Designing a minibinder against 8-oxo-dGTP diphosphatase

This site on 8-oxo-dGTP diphosphatase posed a problem of mixed chemistry. Arginines and exposed loop backbone lay among aromatic and aliphatic side chains, so a binder had to cover greasy patches without stranding polar groups away from water.

The target sequence: MSDSSSSPRPRRPLARPGFDPATQPWVLANDSLPAVPTRLLTPESLRGTLSQPSTWTLELSRDTDLRYPGREGAPVPAAVLIPLVTRDNGVSIMLTQRAAHLHDHAGQISFPGGRIELSDSTPEAAALREAQEETGLPSSYVEVLGSMPPYLTATGFSIIPVVSLVRPGFDLAPDAFEVAEVFEVPLSFLMDPANHRLYEARLEDGRVRQYYGMPYGKHFIWGATAGMLRNLYHLLRHGFEPR

The starting minibinder, 75 residues long: MLFTLEQVKEALEELKESNEGFSEIVIDELIELFEEYEGEEFDEEDLKQFASWYSQESNSSFGAYDIIDEVIESM

Structure prediction before any mutation:
């Protein structure tokens, strides 16, 4: 007897009009801001700057509570690792791209990281744990330089960015279920505000979103990741000058 | 296996009331996203798809995937 509800029939995929952050209107966010000179981006200079940071001004998240105004309770604590890989041709930043799901959406580009768990002794420990879980990067390759002030997100997170140097020669083992790619971007590219775009998107309900975007080849770095990179730029442009 | 909107919302509400450190903002916004699809049923791949849509639209790399993973495990 045929059983209509149990008959094999493909389900229709659910659909949603996509929001593409890379195609929104933008302006350069470089007014009166110089690139960080390459002499300040060496491992020696980075260690110096993070050990004795000068005064600098934190930019808050620009994508504020336009989607969920008013927030009660403490933000959820999180940490990310900002991994500065020491290469012969200059320092780079290691980033992950999340595995795309089903319908050809490119996944989010982010630093390795996540929530700080009760078992984590420090935000630095959380950042190292998450980096090893997501990418296989062993903590023995990682020299923590210091942390930046928390980055508060519109989605209720307080993210502590942990800046670190990473010795080359590691072997990665990305979690292929969660991570489609681990890649590197020159630190000098990201520390040049000529590559910082301030996007403004008008949503269908009339709300307006602002966010930084930093296109690099096929990769579009935006949102909280770009916001933390913008603050790293401010930190480093006031940084220690090597002798 | 297919889940109803009510089952998904109940699982999300339970996480919101748990003391496990999930963002209530993300949970509430995920509920609102699922409510746009009233009348549909959802499999595990649909739930993961909602985390992906949310993450792209929210300008945030945190939270929705962990929440959806926990919802899937609870059901």
């Amino acid at each position: 007897m045929s059983d209509s509800s149990s008959s094999p029939r493909p389900r229709r995929p659910l659909a949603r009009p996509g929001f593409d952050p890379a195609t929104q209107p933008w302006v350069l966010a470089n007014d009166s801001l110089p690139a960080v000179p390459t002499r300040l981006l060496t491992p020696e200079s980075l260690r110096g700057t993070l050990s004795q940071p000068s005064t600098w001004t934190l930019e808050l998240s620009r994508d504020t509570d336009l989607r969920y105004p008013g927030r009660e309770g403490a933000p959820v604590p999180a940490a990310v690792l900002i991994p500065l890989v020491t290469r012969d041709n200059g320092v780079s930043i290691m980033l992950t791209q999340r595995a795309a799901h089903l319908h050809d959406h490119a996944g989010q580009i982010s630093f390795p990281g996540g929530r700080i768990e009760l078992s984590d002794s420090t935000p630095e420990a959380a950042a190292l744990r998450e980096a090893q879980e997501e990418t296989g990067l062993p903590s023995s390759y990682v020299e923590v330089l210091g942390s930046m002030p928390p980055y508060l997100t519109a989605t209720g997170f307080s993210i502590i960015p942990v800046v670190s140097l990473v010795r080359p020669g590691f072997d990665l083992a990305p979690d292929a279920f969660e991570v489609a790619e681990v890649f590197e971007v020159p630190l000098s590219f990201l520390m040049d505000p000529a590559n910082h775009r301030l996007y403004e998107a008008r949503l269908e309900d009339g709300r307006v979103r602002q966010y930084y975007g930093m296109p690099y080849g096929k990769h579009f770095i935006w949102g909280a990741t770009a916001g933390m990179l913008r603050n790293l730029y401010h930190l480093l442009r006031h940084g220690f000058e090597p002798r | 296996m297919l889940f109803t909107l009510e089952q998904v919302k109940e699982a999300l509400e339970e996480l919101k009331e748990s003391n496990e450190g999930f963002s209530e903002i993300v949970i509430d916004e995920l509920i609102e996203l699922f409510e746009e699809y009233e009348g549909e049923e959802f499999d595990e791949e649909d739930l993961k798809q909602f985390a992906s849509w949310y993450s792209q639209e929210s300008n945030s790399s945190f939270g929705a995937y962990d929440i959806i993973d926990e919802v899937i495990e609870s059901m």

Every structure and outcome here was a computer prediction, with nothing measured at the bench.

At the start, the binder's second and third helices set acidic side chains against target R11, R16 and R67, and aromatic ones against target L14. Binder F62, in the loop before the fourth helix, rested on target F157 and I159. Each mutant was built from, and compared with, the best design so far, which we will call the reference.

1. The first mutant carried Y54->N, and the predicted verdict was a loss. In the binder's third helix, the tyrosine had leaned on target T155, whereas asparagine found no lasting partner. Binder E57 and N59 also lost their packing against target R16 and Y211, respectively. The small amide probably could not fill the space left by the ring, and Y54 stayed.

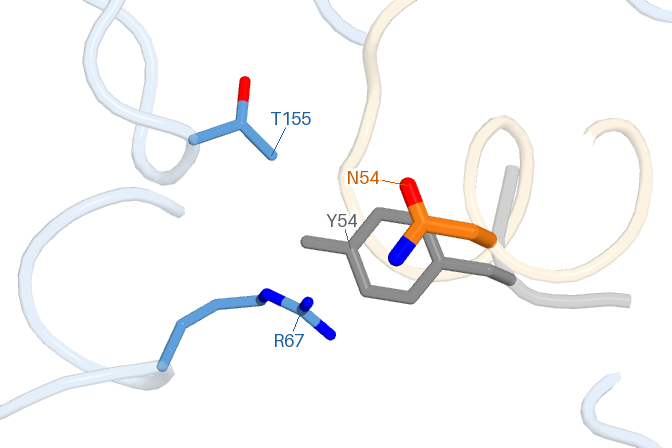
Binder Y54->N near target R67 and T155, with the old side chain in gray, the new one in orange and target residues in blue. The close-ups each come from a single predicted structure, whose polar contacts are dashed; the description keeps to bonds found in a majority of the models.

2. Under K48->R + N59->G, the interface was predicted to become stronger. Arginine in the third helix met target H101 and F177, just as lysine had. In the following loop, N59 had lain against target Y211 and W222 and hydrogen-bonded to the backbone of target G223. Glycine instead used its own backbone to bond with target Q108 and the backbone of target A224. Nearby, binder S61 gained a hydrogen bond to target S110, while binder S60 let go of target T155. Glycine's flexibility may have let the loop resettle, but neither swap was tested alone. Both entered the reference.

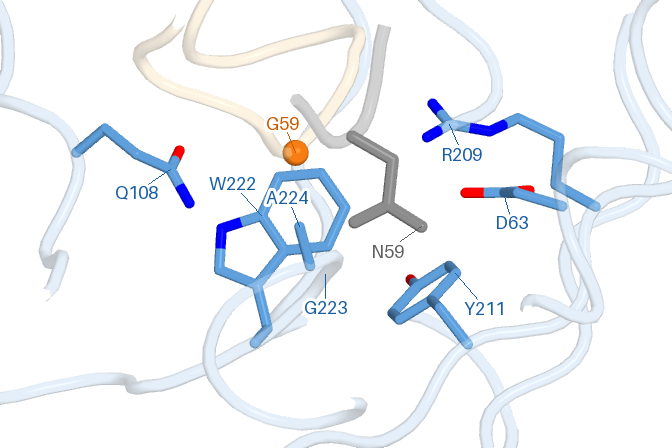
Binder N59->G among target D63, Q108, R209, Y211, W222, G223 and A224.

3. After E29->D, the binder was expected to bind as before. In this reference, the second-helix glutamate only grazed target R67, and so did aspartate. Shortening a loosely engaged side chain while keeping its charge apparently mattered little, even though binder G59 lost its bond to target Q108. The swap was not kept.

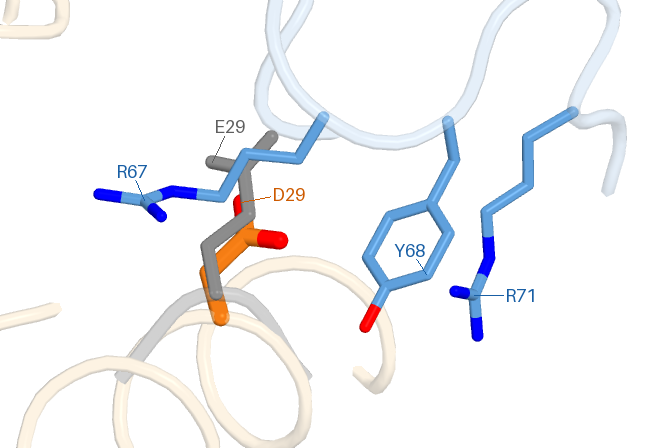
Binder E29->D beside target R67, Y68 and R71.

4. For the G63->Y mutant, predicted binding deteriorated sharply. Glycine, at the start of the fourth helix, had scarcely reached target F157. Tyrosine pressed against target G114, R115 and F157 and hydrogen-bonded to the backbone of the first two, while binder F62 lost touch with target V80. The added contacts did not explain so large a loss, though the ring may have crowded a tight corner. G63 remained.

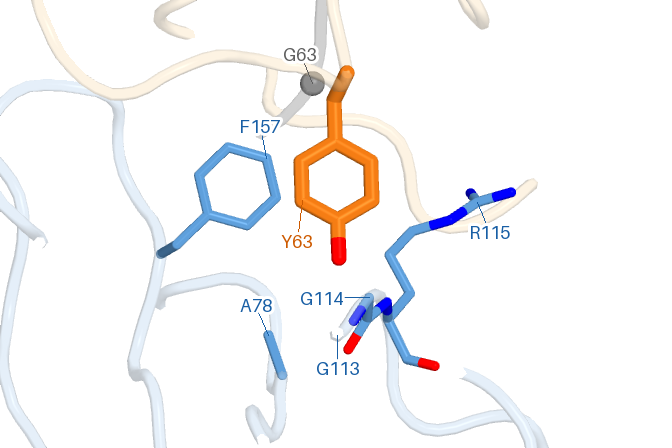
Binder G63->Y with target A78, G113, G114, R115 and F157.

5. Given Q56->I, the mutant was expected to equal the reference in binding. The third-helix glutamine had hydrogen-bonded to the backbone of target A106. Isoleucine could make no such side-chain bond and merely brushed its surroundings, including target F19, H105 and W222. New packing of binder S52 and W53 against target L102 may have compensated. The reference kept Q56.

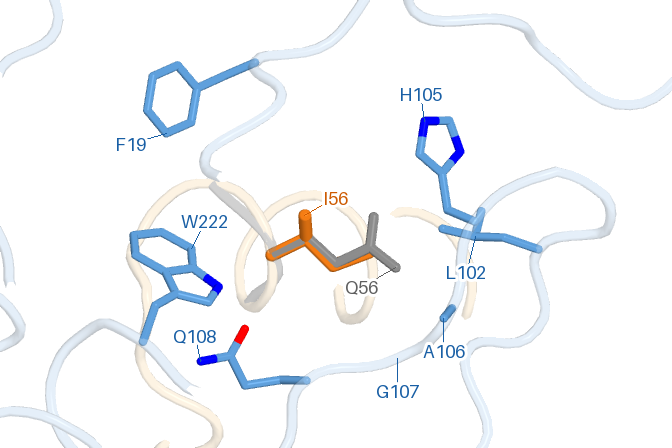
Binder Q56->I among target F19, L102, H105, A106, G107, Q108 and W222.

6. Next came G59->I, and the computed verdict was a loss. Isoleucine nestled against target F19, R209, Y211 and W222, but the loop gave up glycine's backbone bonds to target Q108 and A224, along with binder S61's bond to target S110. Like asparagine before it, isoleucine reached the aromatic patch in a less favored design. That suggested loop freedom was worth more here than side-chain packing, and G59 stayed.

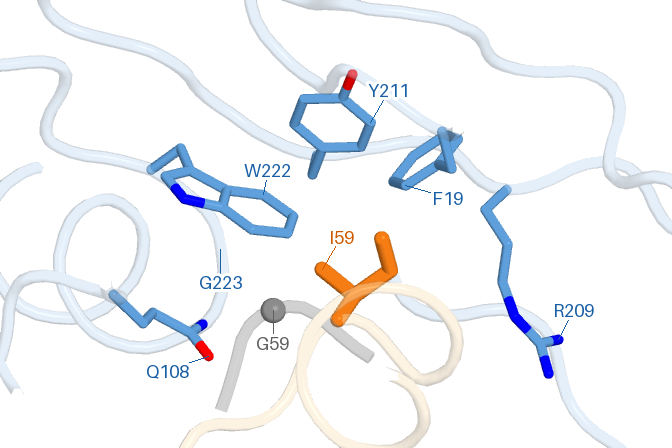
Binder G59->I near target F19, Q108, R209, Y211, W222 and G223.

7. Under S52->D, the modelled interface grew stronger. Serine in the third helix had only skimmed target A100 and H101. Aspartate fitted against target A100 and L102 and hydrogen-bonded to the backbone of H101. A carboxylate is a good acceptor for a backbone NH, which plausibly anchored this target loop. Farther off, binder D28 met target R71, and binder E32 gained a salt bridge to that arginine and contact with target Y68. D52 was carried forward.

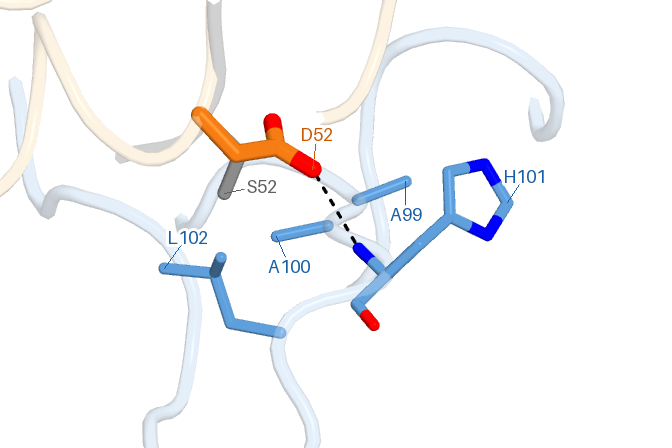
Binder S52->D beside target A99, A100, H101 and L102.

8. After S60->D, the binder was predicted to bind tighter. The loop serine had hovered at the edge of target Q108 and T155. Aspartate settled onto T155, and the backbone of binder S55 picked up a hydrogen bond to target Q108. Some contacts disappeared, including binder G59's bond to target A224 and binder E32's salt bridge to target R71. Aspartate formed no salt bridge itself, so it may have helped by shaping the loop or complementing the site's positive charge. D60 joined the reference.

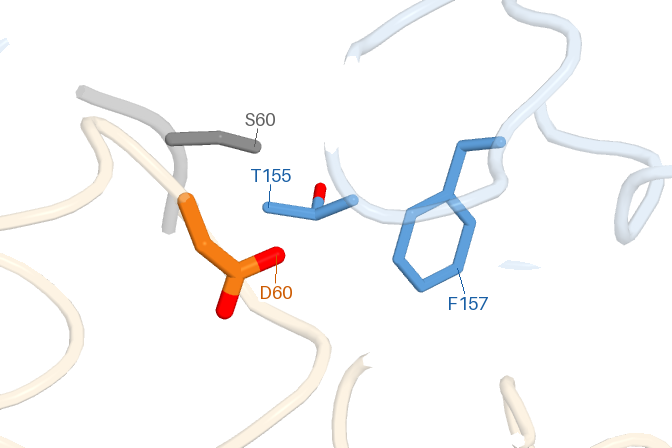
Binder S60->D with target T155 and F157.

9. For the E29->F mutant, modelled binding fell off steeply. By now, the glutamate lay against target R67 and Y68 and formed a salt bridge with R67. Phenylalanine retained only Y68, and hydrogen bonds from binder Q49 to target L14 and from binder S55 to target Q108 vanished. Losing the charge need not have been the cause, since a bulky hydrophobic ring could itself have disturbed this polar edge. E29 stayed.

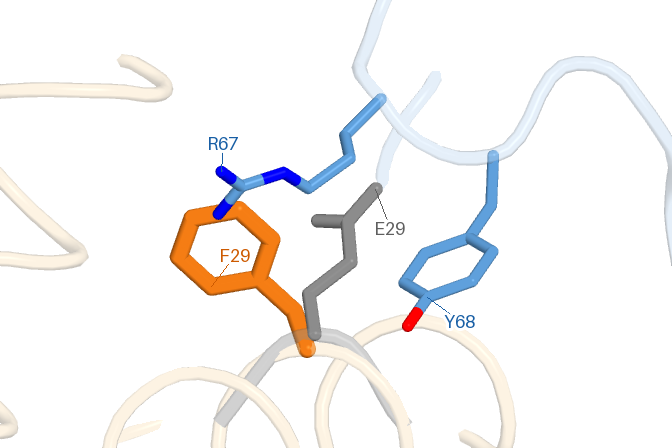
Binder E29->F next to target R67 and Y68.

10. Given Y65->S, the mutant was expected to fall short of the reference. The fourth-helix tyrosine had rested against target R98, which serine could hardly reach. An aromatic face offers arginine a broad surface to lie on, and removing it was the likely cost. The tyrosine was retained.

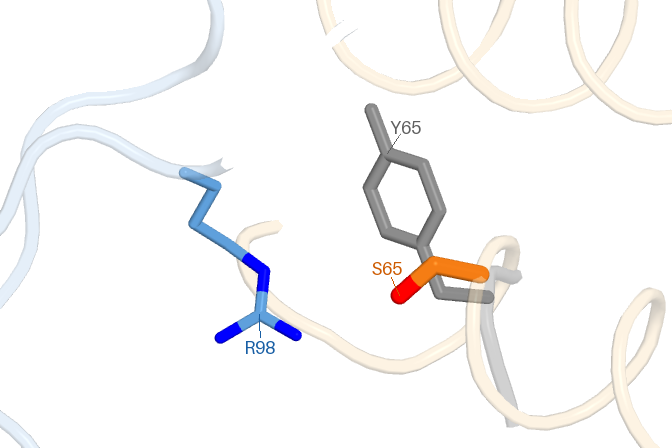
Binder Y65->S beside target R98.

11. With S58->T, the predicted verdict was neutral. At the end of the third helix, serine had made only glancing contact with target D63, T155, R209 and W222. Threonine, with its extra methyl group, packed against T155. Binder D60 also gained a hydrogen bond to that residue, and binder E57 to the backbone of target F19. These additions brought no evident benefit, and the reference stood.

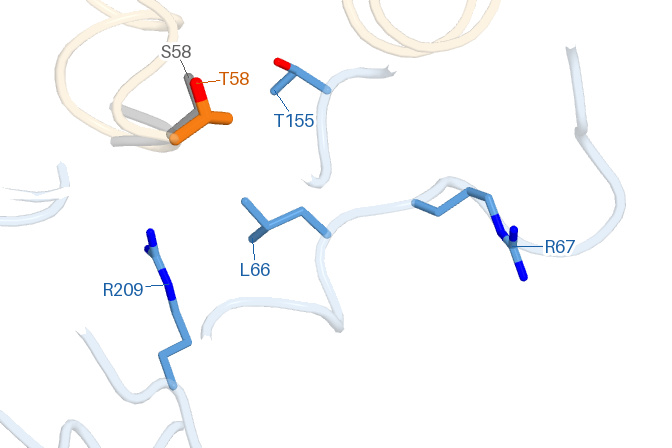
Binder S58->T among target L66, R67, T155 and R209.

12. Under G21->W + R48->Q, the interface was predicted to weaken. Tryptophan kept the loop's backbone bond to target R115 without adding any packing, while neighboring binder E20 lost its own bond to that arginine. In the third helix, glutamine largely withdrew from target H101, where arginine had rested. Either swap, or both, could have been responsible, and neither was kept.

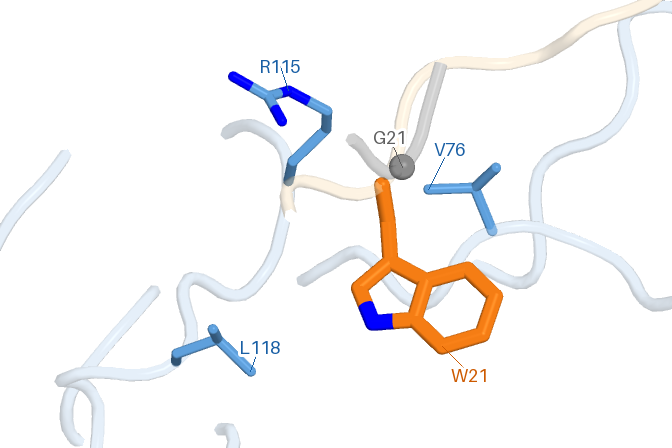
Binder G21->W near target V76, R115 and L118.

13. After E41->Y, the binder was predicted to hold on much as before. This loop position lost its backbone hydrogen bond to target R11 and stayed only in faint contact, while binder E29 gained a hydrogen bond to target Y68. The glutamate had formed no salt bridge with the target, which may explain why its charge was dispensable. The reference kept E41.

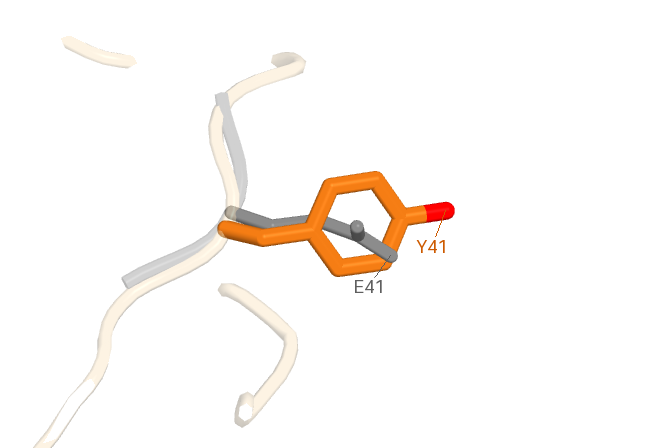
Binder E41->Y, with no target residue near enough to be drawn.

14. For the D66->V mutant, computed binding deteriorated badly. The fourth-helix aspartate had formed a salt bridge with target R115, and valine traded it for contact with target F157. Binder G21 lost its backbone bond to target R115, and binder S23 lost its hold on target T155 and F157. A new salt bridge from binder E20 to target R115 did not rescue the mutant. D66 may have positioned that arginine for the binder's nearby loop, and it stayed.

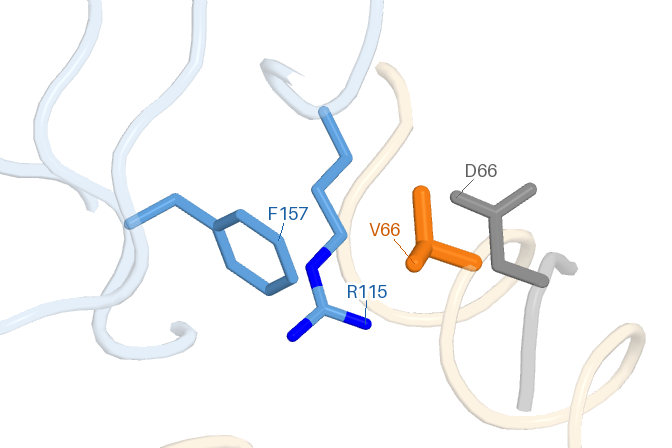
Binder D66->V with target R115 and F157.

15. Given W53->M, the mutant was expected to match the reference. Tryptophan in the third helix had spread across target L14, A15 and R16, whereas methionine covered only L14. A flexible hydrophobic side chain on that leucine was apparently enough. With nothing gained, W53 remained.

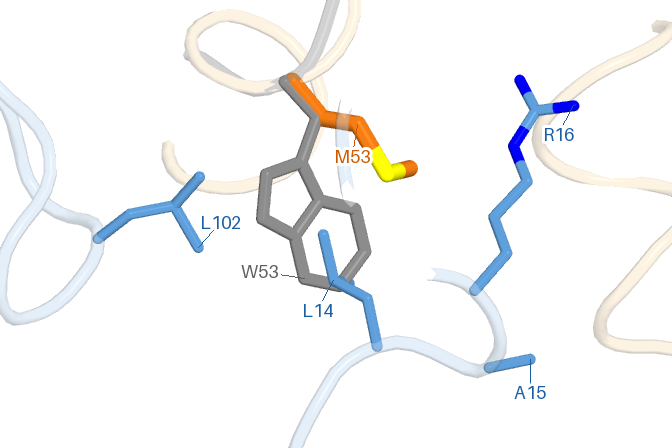
Binder W53->M near target L14, A15, R16 and L102.

16. For E29->Q, the computed verdict was neutral. Glutamine gave up the salt bridge to target R67 and the packing against target Y68, keeping only a light touch on R67. Binder Q49's bond to target L14 went too. The phenylalanine mutant had lost that same bridge and bond, so its large penalty more likely reflected the ring's bulk or hydrophobicity. The reference was unchanged.

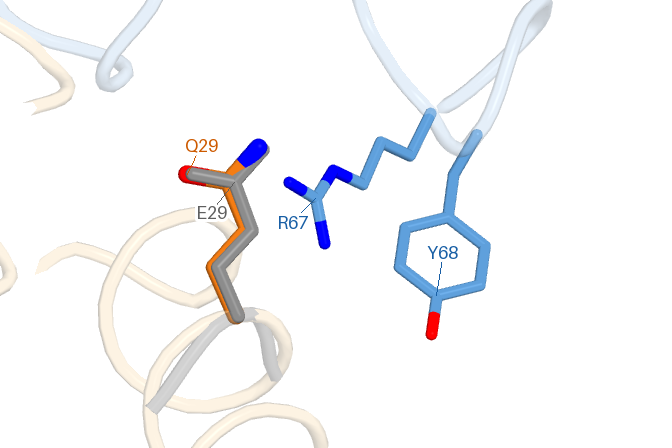
Binder E29->Q beside target R67 and Y68.

17. Under L2->F + G63->A, the modelled interface became weaker. Near the binder's N terminus, phenylalanine lost most of leucine's contact with target R11. In the fourth helix, alanine pressed on target F157, while binder D60 and F62 slipped off target T155 and A78, respectively. This echoed the possible crowding with G63->Y, although the paired swaps left the cause uncertain. Neither was carried forward.

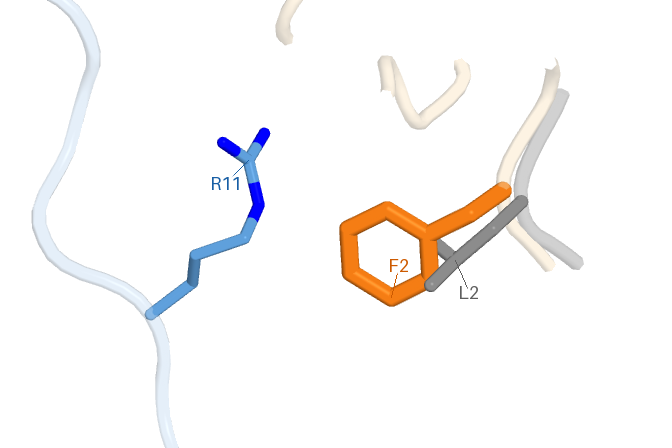
Binder L2->F next to target R11.

The best design was therefore mutant 8, which carried K48->R + S52->D + N59->G + S60->D. It was predicted to bind far better than the start, and its interface was modelled with confidence.

Its sequence: MLFTLEQVKEALEELKESNEGFSEIVIDELIELFEEYEGEEFDEEDLRQFADWYSQESGDSFGAYDIIDEVIESM

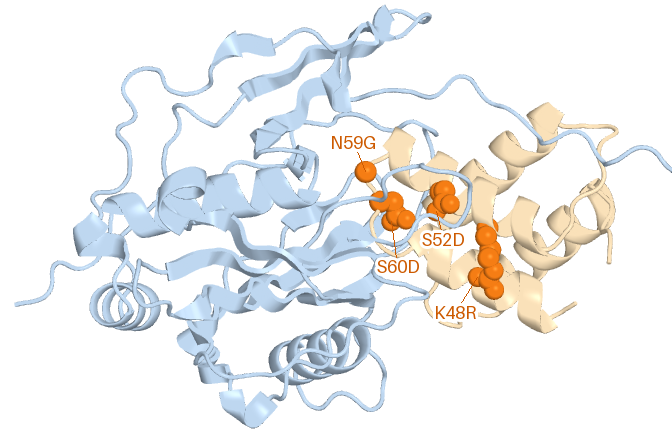
The whole final complex, with the target in pale blue, the binder in pale orange and the side chains that differ from the start as orange spheres.

So what did this target want from a binder? The predictions favored well-placed aspartates: binder D66 paired with target R115, binder D52 bonded to the backbone of target H101, and binder D60 seated on target T155. They favored aromatic rings over small polar side chains at binder positions 54 and 65, facing target T155 and R98. They also favored glycine at binder position 59, which arrived together with R48, an arginine whose separate contribution remained unknown.

Binder F62 covered the patch around target F157 and I159, and binder E36, D43, D46 and E57 paired with target R11 or R16, although none of these was swapped. There was latitude at binder positions 41, 56 and 58, and at 53, where methionine served as well as tryptophan. Binder position 29 accepted polar side chains with or without a charge.

The predictions argued against a greasy ring at binder position 29, a branched hydrophobic residue at 59 or 66, and added bulk at 63, where glycine remained the safest choice. Around the binder loop that carried F62, extra hydrophobic contact repeatedly came with weaker predicted binding.